The starting design is a 73-residue minibinder against an alpha/beta hydrolase family protein from Mycobacteriales. All structures and changes in binding here come from computation, not experiment.

Target: MTVETLTESTGRDIVTSRVVEVDGIPMSALCAEARRPRAVVLAVHGGATTARYFDCPNHPSLSLMRTAAALGYTVLALDRPGYGASAEHAAVFDDPARRVAACYGLADALLDSRPRGAGVFLAAHSAGCDLGLRMAADRRGGELVGLELAGTGLRKQPEALARIEQVMRTGKSALVSEMLWYPAHLHPPELVGGRTIGSPAPRYESAVVREWPDDLRALAPAVRIPVRMSHAEHEKFWRTDPSARDEIEALFDGAPRFLHHTQLDSGHNLSVGHAAAAYHLGLLSFVEQCALGAAQKAGQ

Starting binder: DDDDKEKLVDMYDKYQDVFKQAFKENPKGDFNEKQQKKADKLLDDYKKAVAEYKKKYGDDDDDFDFPAFLPFQ

Modelled complex:
């Protein structure tokens, strides 16, 4: 019987945590730095998760942060305002303008004088798309080289509407949560239902979720950077048919480019399913295309 | 009932306290197994309490929304 020798790694983890003060409020992020980055990816998580969504515990092969850093991108995965270190200050962030300002301030502090390559790309998931969209529509939104909106939409599928009504009537939130983790076998079983990576959400998240379709319609026309919207093949919450896609694309009439992406073999939680690496490589392909466009504009 | 709403607020606050303490101990937000089990139980108890509240007051048009009530995207 051969005894397996356990070798402890003493190497530095490329993913580090940071806490910095932004206008007197401590804010947290996970950082993976490339020495000469091609670009910076700023990643914002969905509802009731944290920056760990982009560096899933015990699953490095699913990590956007580790995949992107290995390919020469710096990644800053933010804990959104009212999450992580700023959780005790959540009431300040009832105002969405304060959330936008705080996240630009956090990115500024984390990057400081560090190289940015072609610039900053913003990637947002699900309820985090509210923050991502608001940042892109902001006066500073033109500083971003591109935007990814993942796991979101405009119109809900009929079954999702029916289950939302049942949840509002009964309080049985599992009826909707099951749709967001469908199909369960495409995810590590310990993650299904938001286990392991879940976090309390600030009170403002209820309004974000409720108001999103109206906010998407109101803010999308102000976006002036390239946009990609991604959904899972097995997305059961949002409509993803051609008519629904066309309606959303029409809202982004100021964006120089709008792309749709369907990720095969995935459910709603694209970055923590078994297909996450495939999704992340496709995302980074779009980041690289945006970096090329930004470099061409700078040479003009 | 205001008393019932206050109980729900208190239950969610206890759930949040587990995360505040765990984050102070580990800024990456990695819970140990004991902390994760405690957080999961508090969240489950809260969700059950919200369901019981809705069962009792379901036709009330009050917009009092609890964050964990609409948990995820």
């Amino acid at each position: 019987m051969t005894v397996e020798t356990l070798t402890e790694s003493t190497g530095r983890d490329i993913v580090t945590s940071r806490v910095v003060e932004v206008d007197g409020i401590p804010m947290s992020a996970l950082c993976a730095e490339a020495r000469r980055p091609r670009a910076v990816v700023l990643a914002v998580h969905g509802g009731a998760t944290t920056a760990r969504y982009f560096d899933c515990p015990n699953h490095p092969s699913l990590s956007l942060m580790r995949t992107a850093a290995a390919l020469g991108y710096t990644v800053l995965a933010l804990d959104r305002p009212g999450y992580g270190a700023s959780a005790e200050h959540a009431a300040v962030f009832d105002d969405p303008a304060r959330r936008v300002a705080a996240c630009y301030g956090l990115a500024d502090a984390l990057l400081d004088s560090r190289p940015r390559g072609a610039g900053v790309f913003l990637a947002a998931h699900s309820a985090g798309c509210d923050l991502g969209l608001r940042m892109a529509a902001d006066r500073r939104g033109g500083e971003l080289v591109g935007l990814e909106l993942a796991g979101t939409g405009l119109r809900k599928q009929p079954e999702a509407l029916a289950r939302i009504e049942q949840v509002m009537r009964t309080g049985k939130s599992a009826l909707v949560s099951e749709m967001l983790w469908y199909p369960a076998h495409l995810h590590p079983p310990e993650l299904v239902g938001g286990r392991t990576i879940g976090s309390p959400a600030p009170r403002y998240e209820s309004a974000v979720v409720r108001e999103w379709p109206d906010d998407l319609r109101a803010l999308a026309p102000a976006v002036r950077i390239p946009v990609r919207m991604s959904h899972a093949e097995h997305e059961k919450f949002w409509r993803t048919d051609p008519s629904a896609r066309d309606e959303i694309e029409a809202l982004f009439d100021g964006a120089p480019r709008f792309l749709h992406h369907t990720q095969l073999d995935s459910g709603h939680n694209l970055s923590v399913g078994h297909a996450a690496a495939a999704y992340h490589l496709g995302l980074l392909s779009f980041v690289e295309q945006c970096a090329l466009g930004a470099a061409q504009k700078a040479g003009q | 009932d205001d008393d019932d709403k206050e109980k729900l607020v208190d239950m969610y606050d206890k759930y949040q306290d587990v995360f505040k303490q765990a984050f102070k101990e580990n800024p990456k937000g990695d819970f140990n197994e004991k902390q994760q089990k405690k957080a999961d139980k508090l969240l489950d108890d809260y969700k059950k309490a919200v369901a019981e509240y809705k069962k009792k007051y379901g036709d009330d048009d009050d917009d009092f929304d609890f964050p964990a009530f609409l948990p995820f995207q």

The binder's first helix gathers Tyr12, Tyr15, Gln16 and Phe19 around target Pro200. The following loop makes salt bridges to target Asp13 and Arg52, the second helix touches target Thr196 and Thr170, and the tail reaches target Ala48 and Ser126. Each variant is built on the baseline, the best design so far, and its mutations carry forward only if predicted binding improves.

## Variant 1

F19E/P27Y/A51F replaces Phe19, which rests on target Gly198 through Pro200, and two residues that only graze the target. These mutations make predicted binding far worse. No reliable pose emerges, so the cause is uncertain, though a charge may suit Phe19's packed site poorly.

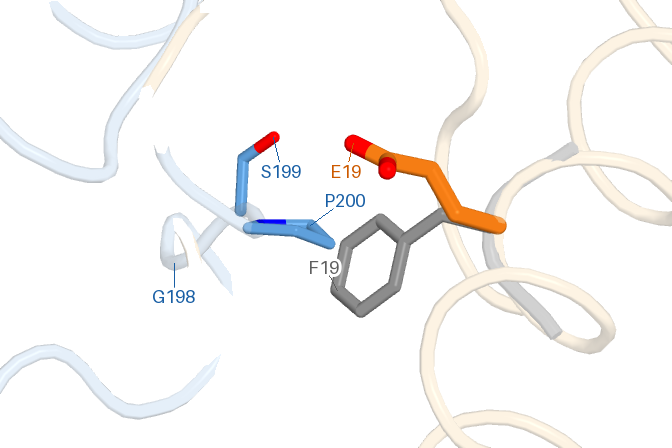
F19E overlaid on the earlier pose, with the old side chain gray, the new one orange and target Gly198, Ser199 and Pro200 blue. Here and below, any dashes link polar atoms that lie close in one sampled model; the text counts only contacts that most of the models share.

## Variant 2

D40N neutralizes a second-helix aspartate with no lasting target contact. The predicted effect on binding is positive, and Asn40 joins the baseline. It lies against target Arg195, whose backbone gains a hydrogen bond from binder Gln36. The neutral amide may help this helix settle against the target loop.

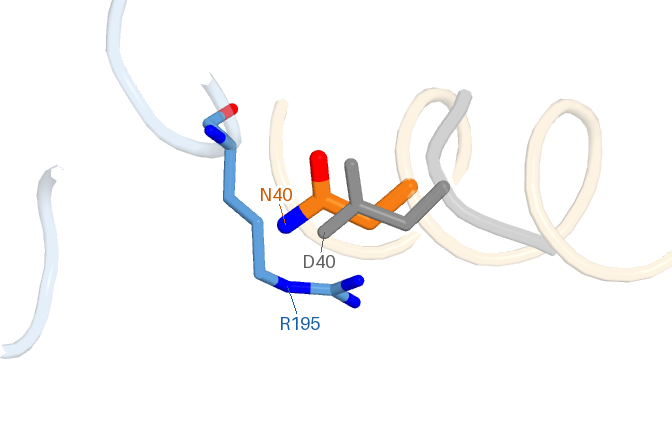
D40N beside target Arg195.

## Variant 3

Y12V/N40Q/A51V changes Tyr12, which touches target Pro200 and hydrogen-bonds to the target's Ala201 backbone, along with Asn40 on target Arg195 and Ala51 near target Gly171. The baseline is by far the better predicted binder. The variant cannot be placed confidently, perhaps because valine lacks tyrosine's ring and hydroxyl.

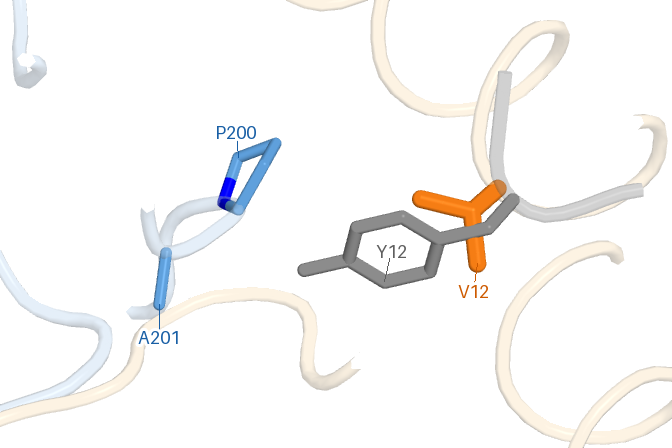
Y12V overlaid on the earlier pose, with target Pro200 and Ala201.

## Variant 4

G29Q adds a side chain to a loop glycine whose backbone hydrogen-bonds to target Arg52. The target is expected to be bound about as well as before, so Gly29 stays. Gln29 keeps that bond, which needs no side chain, and its added contact with target Thr50 seems to offer little.

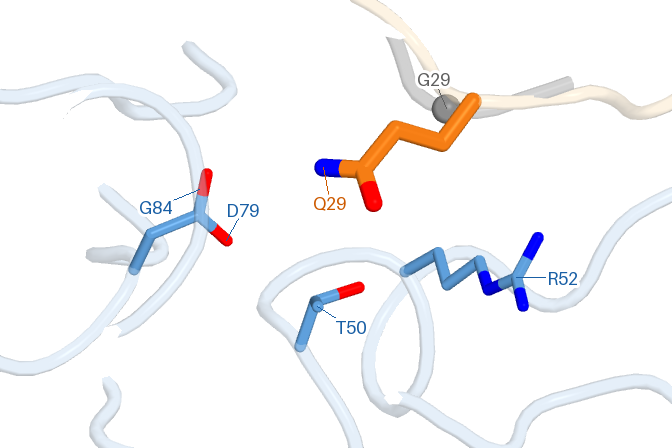
G29Q with target Thr50 and Arg52.

## Variant 5

F19H/K54I replaces Phe19, on target Ser199 and Pro200, and second-helix Lys54, which hydrogen-bonds to the target's Met168 backbone and lies along target Arg169 through Gly171. The pair improves predicted binding and is kept.

His19 preserves the ring contacts and adds a hydrogen bond to the target's Gly198 backbone. Ile54 loses lysine's bond but still touches target Arg169 and Thr170. A polar ring plausibly suits exposed backbone, though either mutation could be responsible.

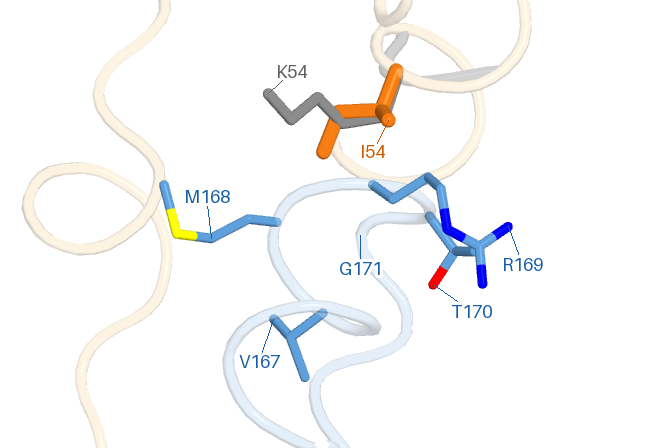
K54I alongside target Val167 through Gly171.

## Variant 6

K28I/F72M changes loop residue Lys28, which pairs with target Asp13 and hydrogen-bonds to the target's Val15 backbone, and tail residue Phe72, now against target Val176 and Leu180. The computed effect is negative. The pose shifts, with Ile28 on target Ser17 and Arg52, and Met72 on target Gly47 through Thr49. Losing lysine's polar contacts is a likely contributor.

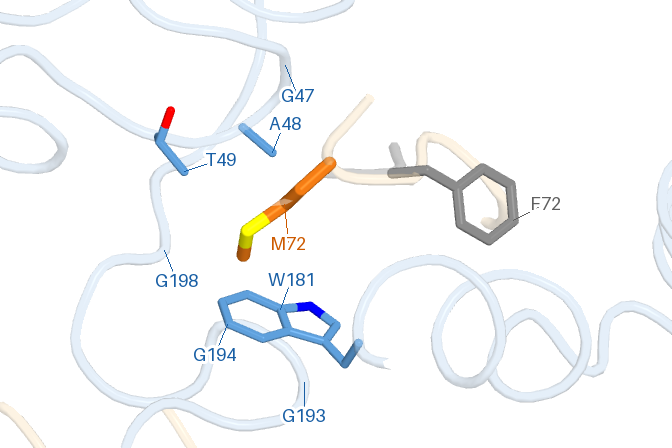
F72M with target Gly47, Ala48 and Thr49.

## Variant 7

D59G strips the side chain from an aspartate just past the second helix, where it makes no steady target contact. Neither design is the clearly better predicted binder, and the baseline stands. Gly59 only brushes target Met168, while gains and losses along the tail may cancel.

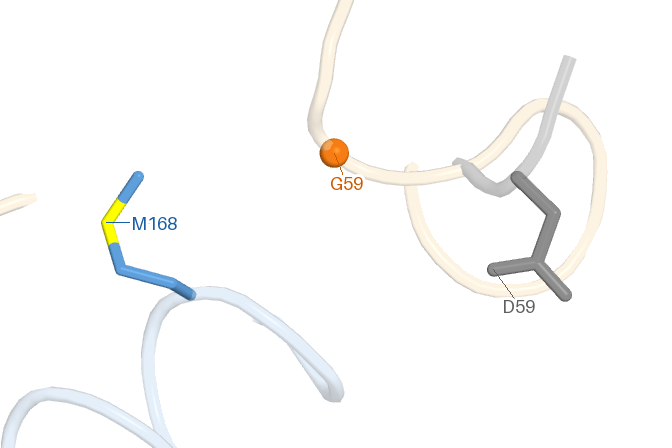
D59G near target Met168, with the old binder overlaid on the new pose.

## Variant 8

Y12I changes only the tyrosine that meets target Pro200 and Ala201. Afterward, the target is predicted to be bound far more weakly. Ile12 holds no lasting contact, the pose shifts, and binder Tyr15 and Gln16 leave target Pro200. Tyrosine's reach and hydrogen bond appear to anchor the first helix in a way that a shorter hydrophobic residue cannot.

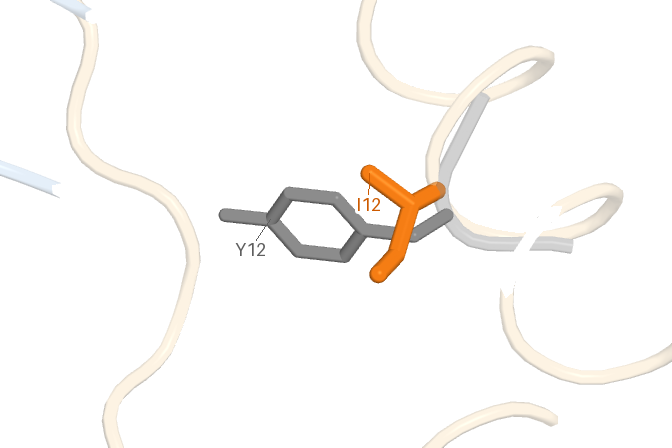
Y12I with the old binder overlaid on the new pose and no target residue close enough to draw.

## Variant 9

D44E/F69M/P71L alters second-helix Asp44, salt-bridged to target Arg195, and two tail residues with little or no target contact. Predicted binding is about unchanged, so none is kept. Glu44 loses the bridge and Met69 barely reaches the target, but Leu71 meets target Val167 and Val176, possibly compensating with hydrophobic contact.

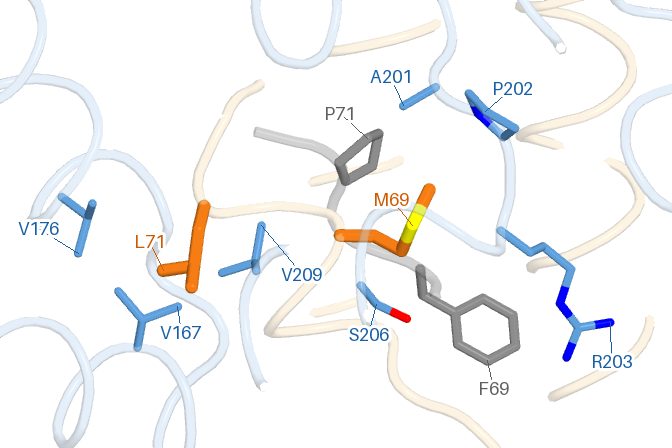
P71L and F69M near target Val167, Val176, Ala201 and Ser206, with the old binder overlaid on the new pose.

## Variant 10

A68S adds a hydroxyl to a tail alanine that skims target Arg203 and Ser206. The modelled effect is neutral, and Ala68 remains. Ser68 finds no steady partner, suggesting a peripheral position.

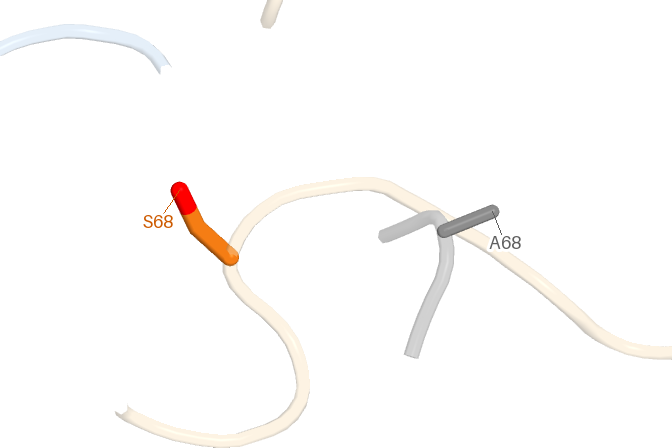
A68S with the old binder overlaid on the new pose and no target residue within drawing range.

## Variant 11

V9E/Y12V changes first-helix Val9, which lacks a steady target contact, and Tyr12 on target Pro200 and Ala201. Of the two designs, prediction strongly favors the baseline. The variant has no dependable pose, consistent with losing the tyrosine anchor, although Glu9 may contribute.

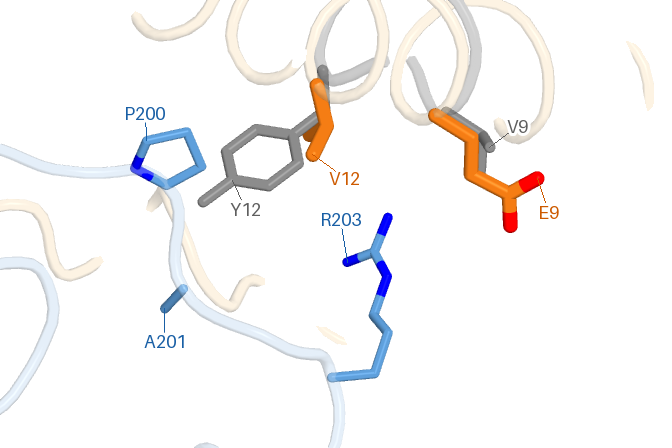
Y12V and V9E overlaid on the earlier pose, with target Pro200, Ala201 and Arg203.

## Variant 12

Y15I/K20M/P67T replaces Tyr15 on target Ser199 and Pro200, Lys20 on target Glu88, and Pro67 near target Ser206. Much weaker binding is expected to follow. Ile15 retains only target Pro200, Met20 scarcely reaches target Glu88, and Thr67 meets target Met168. Losing a broad ring, or a positive charge beside an acid, could explain the drop.

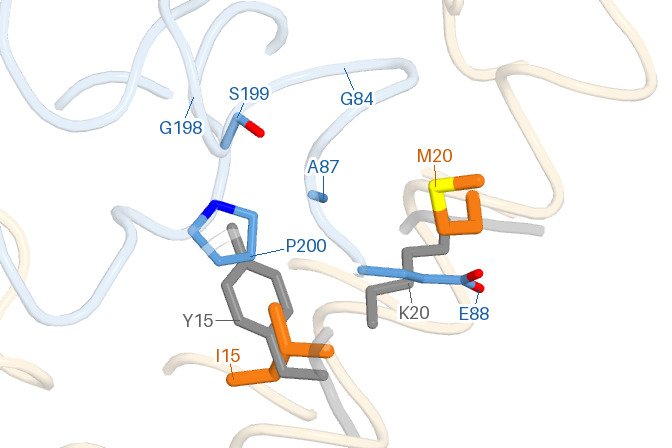
K20M and Y15I with target Glu88, Ser199 and Pro200.

## Variant 13

H19F/D44Y changes His19, hydrogen-bonded to target Gly198, and Asp44, paired with target Arg195. Together they weaken predicted binding. Phe19 covers the same loop but cannot make histidine's bond, Tyr44 finds no stable partner, and binder Asn40 leaves target Arg195. Any of these losses may matter.

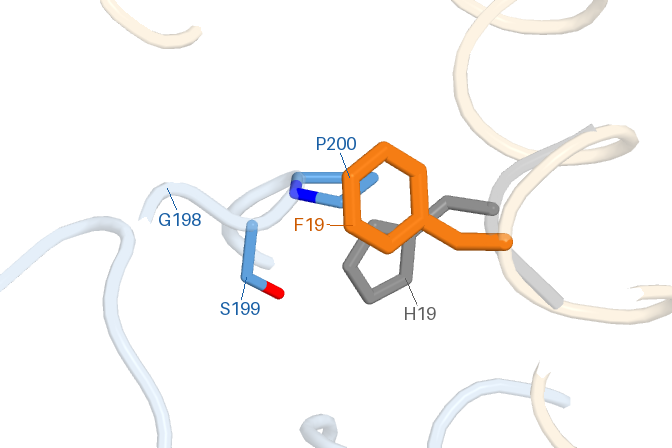
H19F against target Gly198, Ser199 and Pro200.

## Variant 14

Y15R/Q16L swaps two neighbors on target Pro200, of which Tyr15 also touches target Ser199. The predicted effect is strongly negative. Both replacements still reach the proline and Leu16 adds target Ala87, but binder His19 loses its hydrogen bond. Precise fit around this loop probably matters more than contact alone.

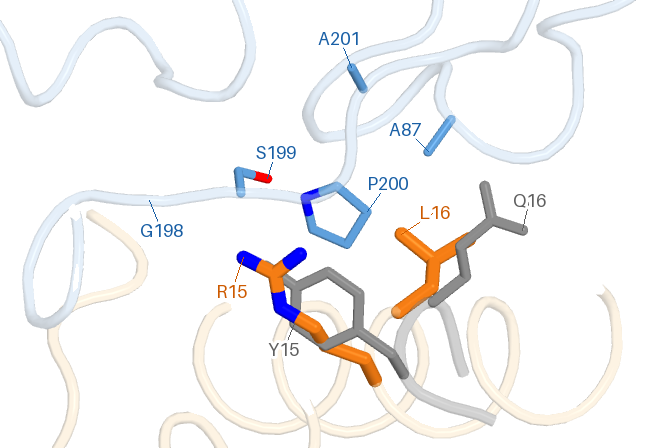
Y15R and Q16L with target Ala87, Ser199 and Pro200.

## Variant 15

L42A/D59G/D61Y changes a second-helix leucine and two aspartates in the following loop, none in steady contact with the target. The variant is the better predicted binder and becomes the baseline.

Ala42 stays off the interface. Gly59 forms a backbone-to-backbone hydrogen bond with target Met168, Tyr61 covers target Ile164 and Met168, and binder Ile54 and Phe64 close in on that methionine. Since D59G alone was neutral, the aromatic ring on this hydrophobic patch is a plausible contributor, perhaps aided by glycine's flexibility, but no variant isolates it.

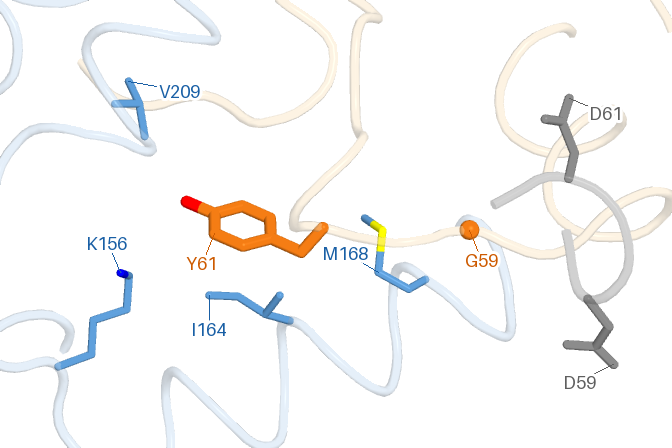
D61Y and D59G near target Ile164 and Met168, with the old binder overlaid on the new pose.

## Variant 16

D44Y/G59W/D60Y replaces Asp44, bridged to target Arg195, Gly59, bonded to target Met168, and Asp60, which grazes that methionine. The target is expected to be bound less well. Neither new tyrosine engages steadily, and Trp59 touches target Met168 without the backbone bond. Binder Tyr61 also leaves target Ile164, so the added bulk may distort the loop.

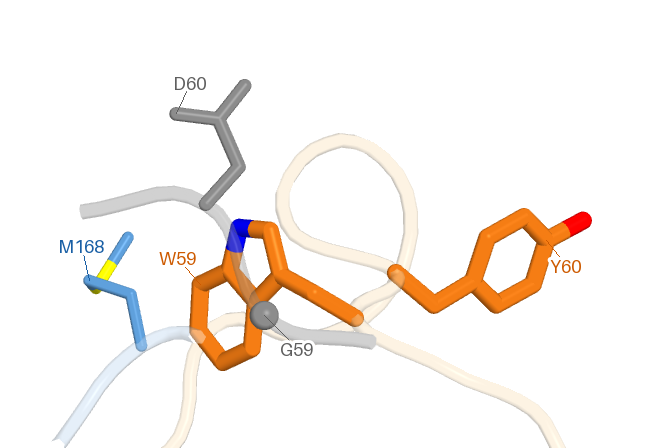
G59W and D60Y beside target Met168.

## Variant 17

P27Y/Q36L/D65E alters Pro27 near target Ser17, Gln36 on target Arg195 and Thr196, and Asp65, salt-bridged to target Arg203. The combination makes computed binding far worse. With no trustworthy pose, contacts cannot explain why, although leucine cannot supply glutamine's hydrogen bond and both P27Y variants fare badly.

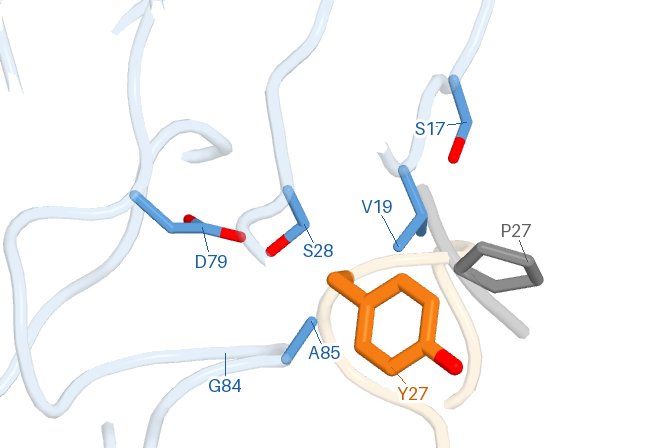
P27Y with target Ser17, Val19 and Ser28.

## What this target wants

The best design is variant 15, carrying F19H/D40N/L42A/K54I/D59G/D61Y. It is predicted to bind far better than the start, with a confidently modelled interface.

Final binder: DDDDKEKLVDMYDKYQDVHKQAFKENPKGDFNEKQQKKANKALDDYKKAVAEYIKKYGGDYDDFDFPAFLPFQ

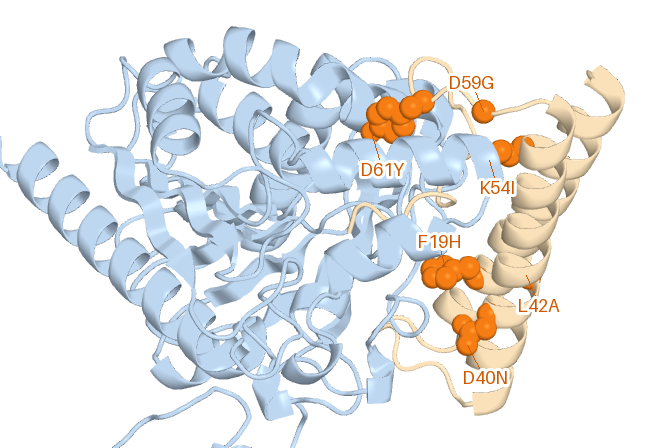
The final complex, with the target pale blue, the binder pale orange and side chains that differ from the start as orange spheres.

The predictions favor a cluster of rings around target Pro200. Binder Tyr12 has the clearest support, accompanied by Tyr15, Gln16 and a hydrogen-bonding His19. They also favor positive Lys20 and Lys28 opposite target Glu88 and Asp13, and polar Gln36, Asn40 and Asp44 around target Arg195, with Asn40 the only gain shown in isolation. Target Met168 and Ile164 appear to prefer hydrophobic cover, supplied by binder Ile54, Tyr61 and Phe64, with a small Gly59 allowing the backbones to meet.

The changes to avoid are short branched residues at binder position 12 and, on evidence from combined mutations, loss of Tyr15 or either lysine, or bulky aromatics at binder positions 27, 44 and 59.